# Sequence variants of a minibinder against the methylase UbiE

The target was the ubiquinone/menaquinone biosynthesis C-methylase UbiE from Actinomycetes.

Target sequence: MIDPIPLHVERAAALPGVTAVAGDARRLPYPDAVMDAVLLLGPLYHLGERADRVRALREARRVVRPGGPVAAATINRHAATLGTICLGHYLREPERRAARSAAADGFMLSPGAGFTAYFHDPDEVPGEFADAGLPDPVRYGVEGAFWLYGDMDDWLDDPWRRSLVLDAQRSMETEPTLLGVSGHMLTVGVADG

Starting binder sequence: MKKVLLIMQDKEGPASVRFINKNGEEVFPVKVDPSDDDTLVEVTLTDDDFDDFLENVPEHVFR

Predicted complex (target, then binder):
Amino acid sequence: MIDPIPLHVERAAALPGVTAVAGDARRLPYPDAVMDAVLLLGPLYHLGERADRVRALREARRVVRPGGPVAAATINRHAATLGTICLGHYLREPERRAARSAAADGFMLSPGAGFTAYFHDPDEVPGEFADAGLPDPVRYGVEGAFWLYGDMDDWLDDPWRRSLVLDAQRSMETEPTLLGVSGHMLTVGVADG
Amino acid sequence: MKKVLLIMQDKEGPASVRFINKNGEEVFPVKVDPSDDDTLVEVTLTDDDFDDFLENVPEHVFR
Repeated sequence: MIDPIPLHVERAAALPGVTAVAGDARRLPYPDAVMDAVLLLGPLYHLGERADRVRALREARRVVRPGGPVAAATINRHAATLGTICLGHYLREPERRAARSAAADGFMLSPGAGFTAYFHDPDEVPGEFADAGLPDPVRYGVEGAFWLYGDMDDWLDDPWRRSLVLDAQRSMETEPTLLGVSGHMLTVGVADG
Repeated sequence: MKKVLLIMQDKEGPASVRFINKNGEEVFPVKVDPSDDDTLVEVTLTDDDFDDFLENVPEHVFR
């Protein structure tokens, strides 16, 4: 399980205050300092070269106003192993091999597809942020361990139980010993002034 | 009014983010179709919704 948020964007004409266009995180078509915040939700998983990820973060830092936040989602190094075990797919040799490639050096090599995503060591992310001009970021576990529970949909479908899970995760989201068990990590830095 | 840039990418399926205020209300959902390109999504928020967003960024992404 790599991305638990599957849905679709409607065009800006259907949602006032929203516009959407194709682009490239490494070369943003915006002037300097025009955004109040920038979030990278996916580009870093698909840039296997460190230099490309730093370039994307540097572009985000360029377009955000001074003192504004830049956040980026990353997939944790062992998420493929944990996820494929939870789904029972680790019993299948091709899926096990793909999960182990991600665990070994971060490059997930999927059967028949080759490289599909980069799985970060949580400890390398602050250096990528710092090199992009976003020093001393804060790392948050997104799912924490909860994505590994087989009945988490039941918890999330009930408003009371959902609030309890989200509160629990919020209470642990920056714990250093829990960051790496999360499927995704969200790292937040502030543009250096 | 505040402007947030979402740079979204998911080659294997849709990706989304939900803006949920402190009352648990979804301000407006943002989802993207799968693509080989990144999708650049500009969202304009009221100052209050932007402040709520900043205080709860991980929760907005976790859904």

Every structure and every effect on binding described here was predicted by computer, and none was measured.

## 1. V17F, K31T and P58K

The first mutant of the binder carried V17F, K31T and P58K, and it was predicted to bind about as well as the start. In helix 2, K58 kept the proline's contacts with target Y140 and L186 and formed a salt bridge with target E173. It also sat near the positive charge of target R170, so attraction and repulsion may have cancelled. F17 and T31 only grazed the target. The start remained the best design so far.

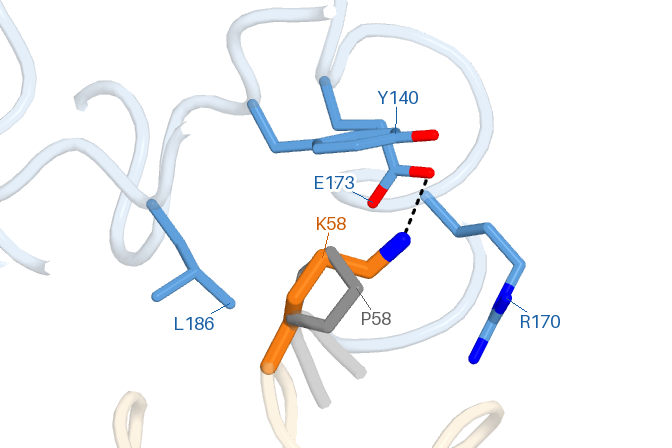
P58K beside target Y140, R170, E173 and L186, with the old side chain in gray, the new one in orange and target residues in blue. Here and below, any dashes link polar atoms that lie close in one sampled model; only those that persist from model to model count as bonds in the text.

## 2. L6V, R18K and F53N

Next came L6V, R18K and F53N, which together were predicted to weaken binding. In the start, L6 in strand 1 and F53 in helix 1 both rested against target L39. V6 still did, and reached target L41 too, but N53 lost touch. Losing that aromatic cover may have outweighed any relief from removing R18, which had been close to the like charge of target R162.

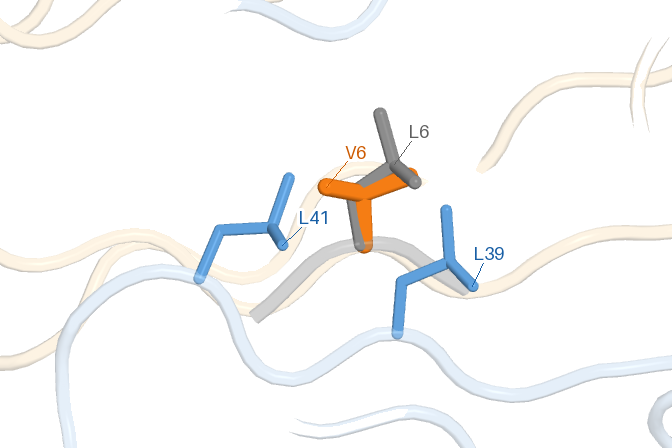
L6V with target L39 and L41.

## 3. L5F, I7L and R63Y

With L5F, I7L and R63Y, the design was far less likely to bind, by the model. In strand 1, the larger F5 reached target L28, while L7 gave up the isoleucine's contacts with target L28 and V38. The binder shifted, and its L40 came away from target L28 and Y30. A new hydrogen bond from Y63 to target Y45 did not compensate. Shape probably mattered here as well as hydrophobicity.

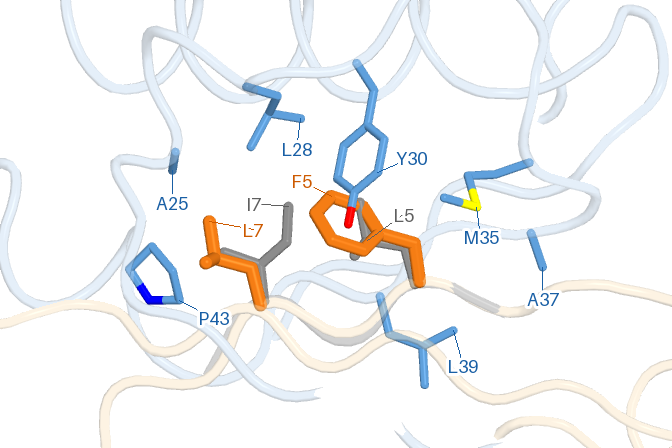
I7L and L5F among target A25, L28, Y30, M35 and P43.

## 4. L6D, F28K and V41E

For L6D, F28K and V41E, the predicted effect was strongly negative. The binder could not be placed reliably, leaving only the old contacts to reason from: L6 had lain against target L39, and F28 against target V18. All three mutations put charges in place of hydrophobic strand residues, which could have disrupted the interface, the binder's fold or both.

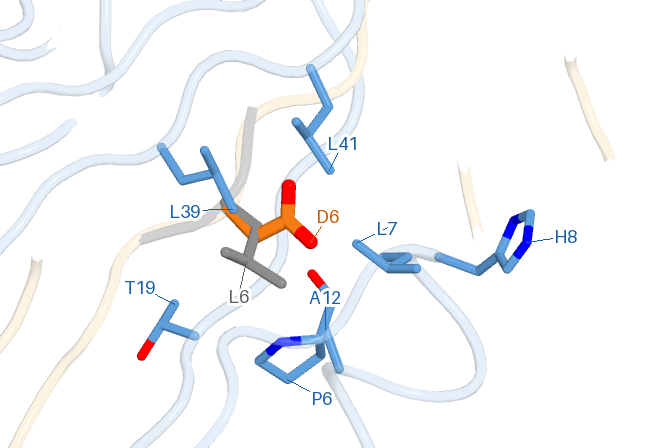
L6D with target residues including L7, H8, L39 and L41.

## 5. V61L

The single mutant V61L was predicted to bind better. From helix 2, valine had touched only target L41, whereas the longer leucine also reached target V142 and L186. Nearby, binder E59 met target L166 and binder F62 met target L156. One extra carbon apparently helped seat this end of the binder on a hydrophobic surface. This became the best design so far.

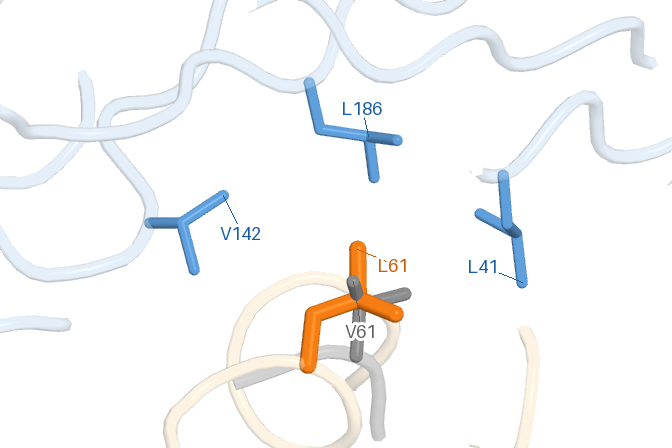
V61L against target L41, V142 and L186.

## 6. D33F and V41Q

Adding D33F and V41Q to that design was predicted to weaken binding. Loop residue D33 had brushed target P6, and F33 merely brushed target R11, while Q41 settled against target A20. These contacts did not explain the decline. An exposed ring, or the loss of a strand-favoring valine, may have been the cost.

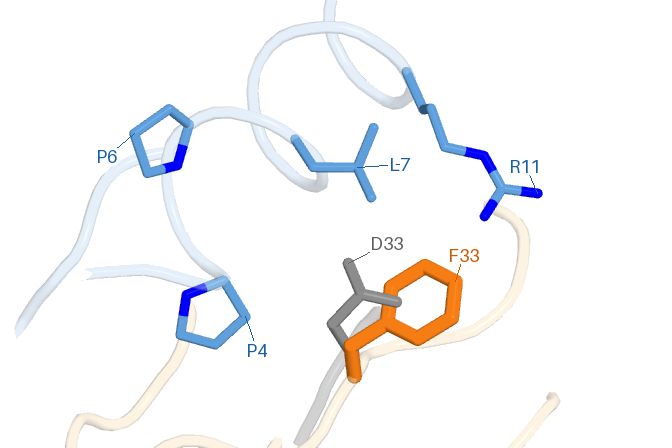
D33F near target P4, P6, L7 and R11.

## 7. V17L and D38P

The pair V17L and D38P had a positive predicted effect. Loop residue D38 had hydrogen-bonded to the backbone of target A25, but it also held a negative charge beside target D24. Proline gave up both, while keeping the backbone hydrogen bond to target G23 and the contact with target P43. Position 17 skimmed target L41 before and after. Less repulsion and a stiffer loop were plausible reasons, although neither mutation was tested alone. Both were carried forward.

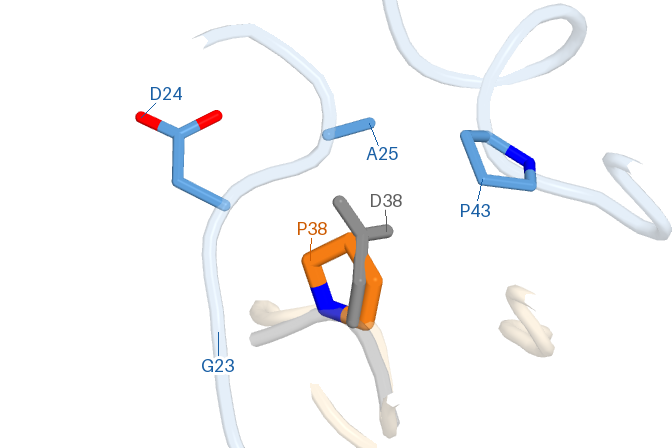
D38P beside target G23, D24, A25 and P43.

## 8. K2H, K11Q and R63V

The mutant with K2H, K11Q and R63V was predicted to bind worse. H2 still lay against target D36, and Q11 preserved the contacts with target H46. The clearest change was at the binder's last residue. In the best design so far, R63 formed a salt bridge with target D153 and a backbone hydrogen bond to target R162. V63 made neither, which may account for the decline.

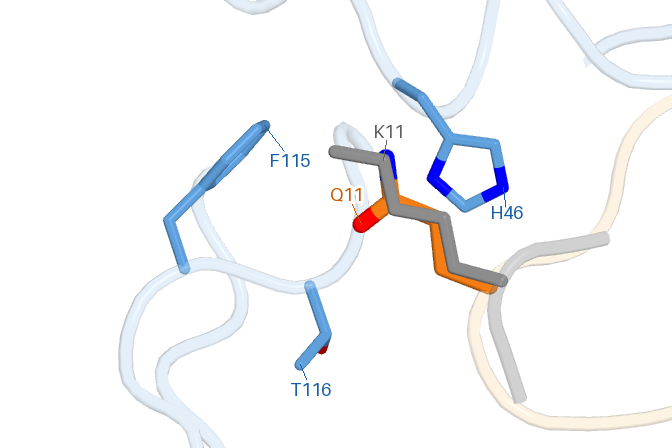
K11Q with target H46, F115 and T116.

## 9. K2N and F62N

K2N and F62N left the design less likely to bind, by the model. N2 stayed on target D36, as the lysine had. The ring of F62, however, had nestled among target V142, E143, F146, L156, L166 and Q169, and asparagine retained only V142 from that group. Its hydrogen bonds to target V142 and R162 seemed a poor exchange for filling a largely hydrophobic pocket.

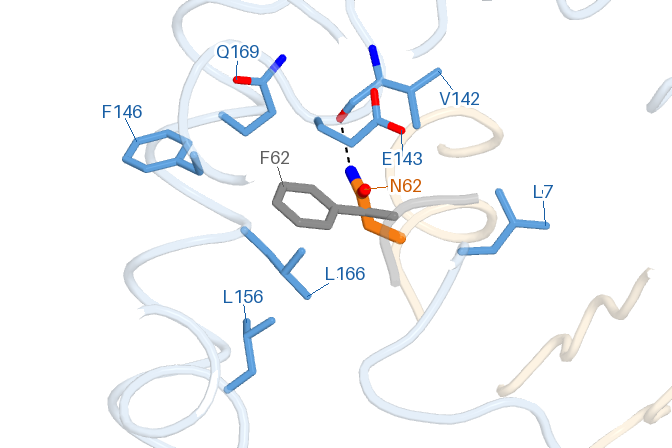
F62N among target V142, E143, F146, L156, L166 and Q169.

## 10. K31T and P58L

With K31T and P58L, predicted binding was essentially unchanged. L58 kept the contacts with target Y140 and L186 and added target E173, and T31 leaned on target H8. Meanwhile, binder V57 lost target L39 and binder L61 lost target V142. Gains and losses may have balanced, and neither mutation was kept.

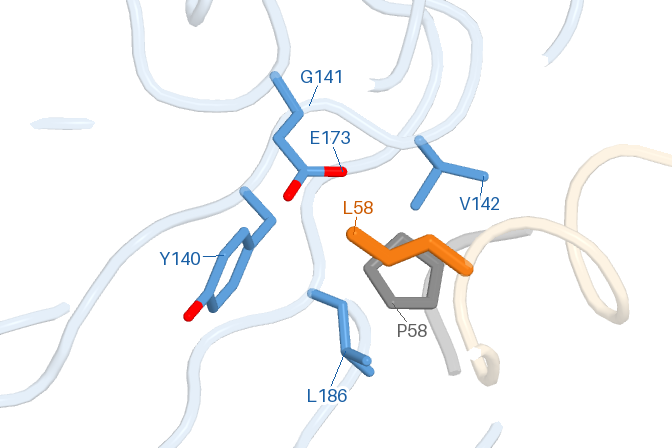
P58L near target Y140, V142, E173 and L186.

## 11. Q9S, D37Y and F53A

Together, Q9S, D37Y and F53A were predicted to weaken binding greatly. In strand 1, S9 kept the backbone hydrogen bond to target L41 but fell short of target P43 and H46, and binder K11 also let go of H46. A53 no longer reached target L39, and Y37 found no lasting partner. As in mutant 2, removing the F53 ring accompanied a decline, though its share could not be separated.

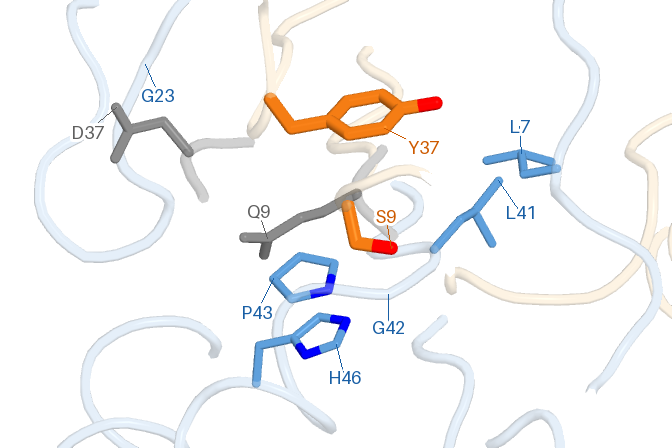
Q9S and D37Y with target G23, L41, G42, P43 and H46.

## 12. L5I, E42L and V57Y

The combination of L5I, E42L and V57Y was predicted to bind far worse. I5 had the same partners as L5. In strand 4, however, L42 lost the glutamate's backbone hydrogen bond to target T19 and its contact with target Y30. The bulky Y57 traded target L39 for P69 and V188, and the whole binder moved. Loosened strand pairing or crowding at helix 2 could have been responsible.

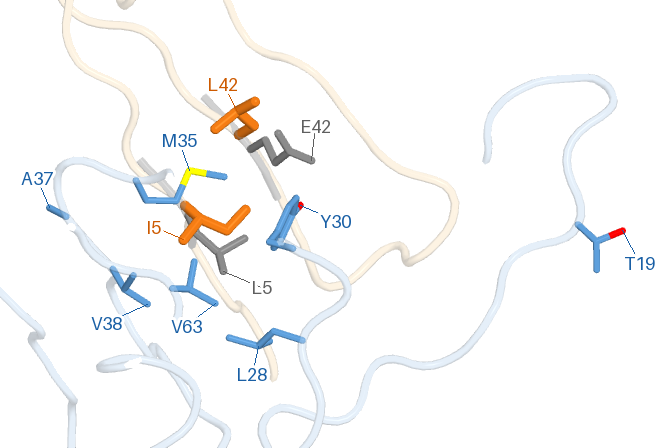
L5I and E42L with target T19, Y30, M35, A37 and V38.

## 13. D37V

On its own, D37V made no appreciable difference to predicted binding. The aspartate had only grazed target G23, and valine did little more with target A22 and G23. This loop position seemed too peripheral for its charge to matter much, and the best design so far stood.

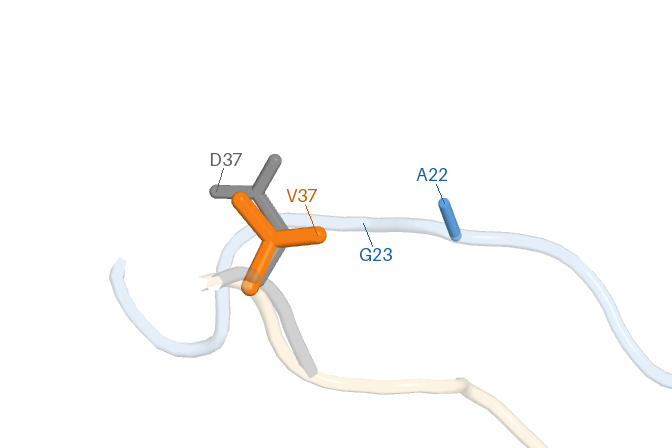
D37V beside target A22 and G23.

## 14. K31T, D33P and D37V

When K31T, D33P and D37V came together, they were predicted to strengthen binding. P33 rested on target H8, where D33 had made no stable contact. T31 had no steady partner, and V37 stayed at the fringe. Since K31T and D37V had appeared in neutral mutants, the proline was the likeliest contributor, perhaps by steadying its loop, but it was never tested alone. All three mutations entered the best design so far.

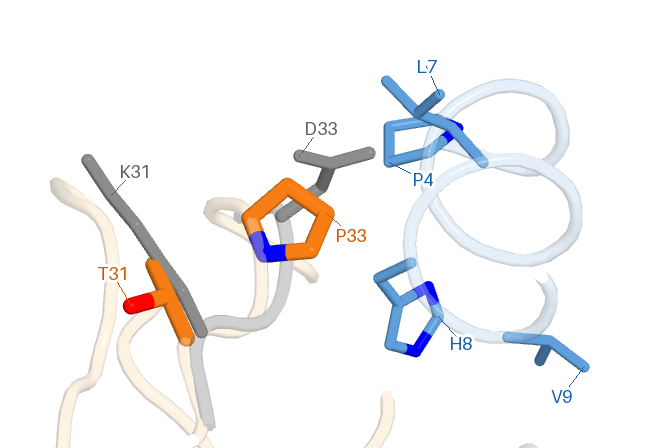
D33P and K31T near target P4, L7, H8 and V9.

## 15. M8V and L40V

M8V and L40V made the design much less likely to bind, by the model. Position 8 hardly met target L41 in either form. In strand 4, binder L40 had spanned target V21, G23, L28, P29 and Y30. The shorter valine kept its backbone hydrogen bond to V21 but lay against G23 alone. This suggested that strand pairing needed the support of a side chain long enough to cover the patch.

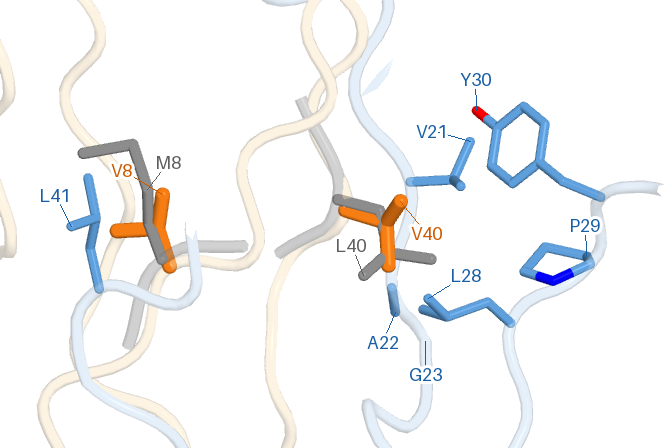
L40V and M8V with target V21, G23, L28, P29, Y30 and L41.

## 16. Q9N, P38D and T39V

The predicted effect of Q9N, P38D and T39V was negative. N9 kept the glutamine's partners, and position 39 remained in only light contact. Restoring D38 recovered the hydrogen bond to target A25, but also put a negative charge back beside target D24. That fitted the interpretation of mutant 7, though again other mutations came along.

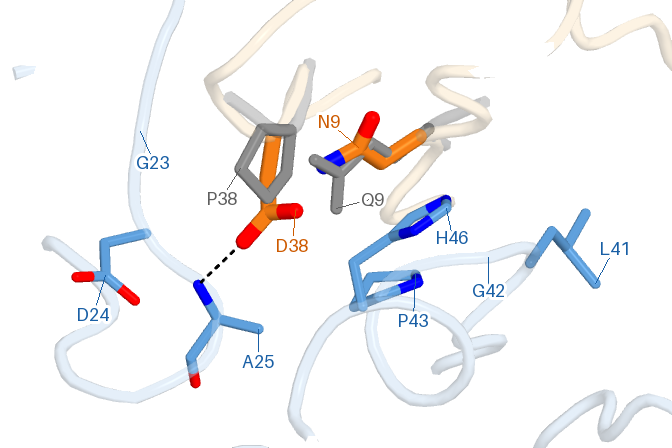
P38D and Q9N with target G23, D24, A25, P43 and H46.

## 17. D36R and V57I

D36R and V57I were predicted to leave binding about the same. Loop position 36 had no lasting contact with either charge, and I57 sat on target L186 just as valine had. Binder F62 slipped off target F146 at no evident cost. Neither mutation was carried forward.

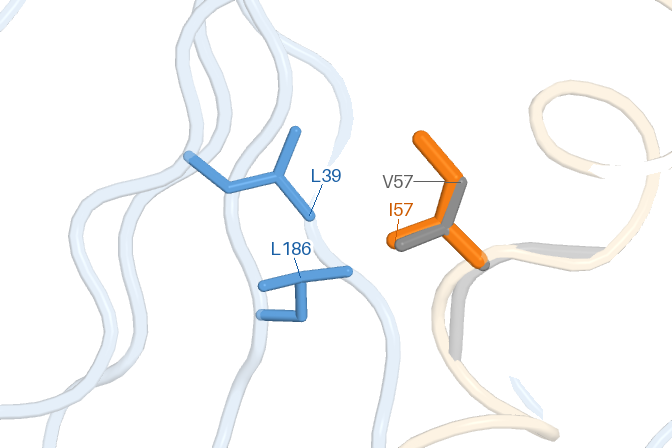
V57I with target L39 and L186.

## 18. P29W, V32S and P38Y

A mutant bearing P29W, V32S and P38Y was predicted to bind worse. Y38 spread beyond the proline's footprint onto target G23, D24 and A25. Yet W29 lost the contact with target L15, S32 only brushed target L7, and binder Q9 and P33 parted from target P43 and H8, respectively. Replacing two prolines and a strand valine may have loosened the binder's shape.

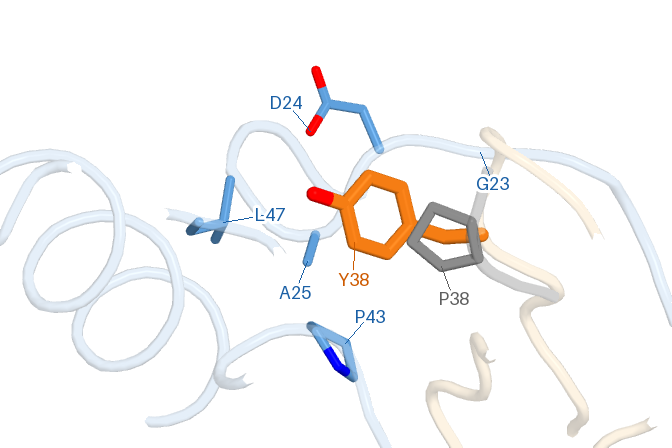
P38Y among target G23, D24, A25, P43 and L47.

## The overall best design

Mutant 14 was the best overall, carrying V17L, K31T, D33P, D37V, D38P and V61L. It was predicted to bind far better than the start, and its interface was modelled with confidence.

Final binder sequence: MKKVLLIMQDKEGPASLRFINKNGEEVFPVTVPPSDVPTLVEVTLTDDDFDDFLENVPEHLFR

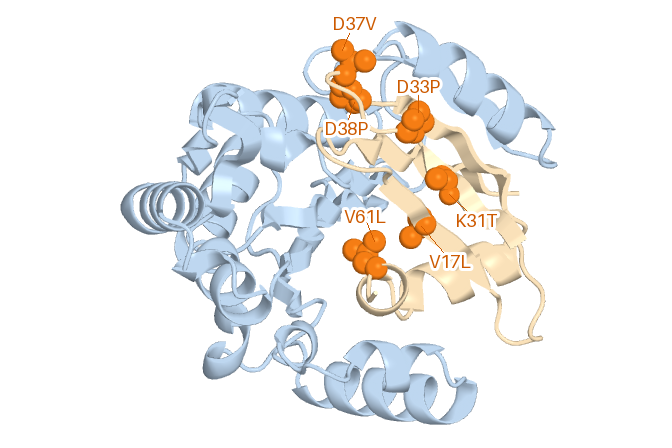
The whole final complex, with the target in pale blue, the binder in pale orange and side chains that differ from the start as orange spheres.

## What this target wanted from a binder

The predictions favored two binder strands paired with the target's backbone: strand 1 along target D36 to L41, and strand 4 with its preceding loop along target G17 to G23. Binder L5, I7 and L40 supplied well-fitted aliphatic side chains for the patch around target L28, Y30 and V38. Binder L6 and F53 covered target L39, while the long polar Q9 and E42 reached target H46 and Y30, respectively.

Toward the binder's end, the predictions preferred leucine to valine at 61, the only gain traced to a single mutation. On evidence from combined mutations, they also favored an aromatic ring at 62, arginine at 63 and prolines at loop positions 33 and 38. Positions 31, 36 and 58 tolerated the changes tried.

The changes to avoid, by the model, were a negative charge beside target D24, charges at hydrophobic strand positions, smaller or more polar replacements for binder L40, F53 and F62, and reshaped side chains at binder L5 and I7, even hydrophobic ones.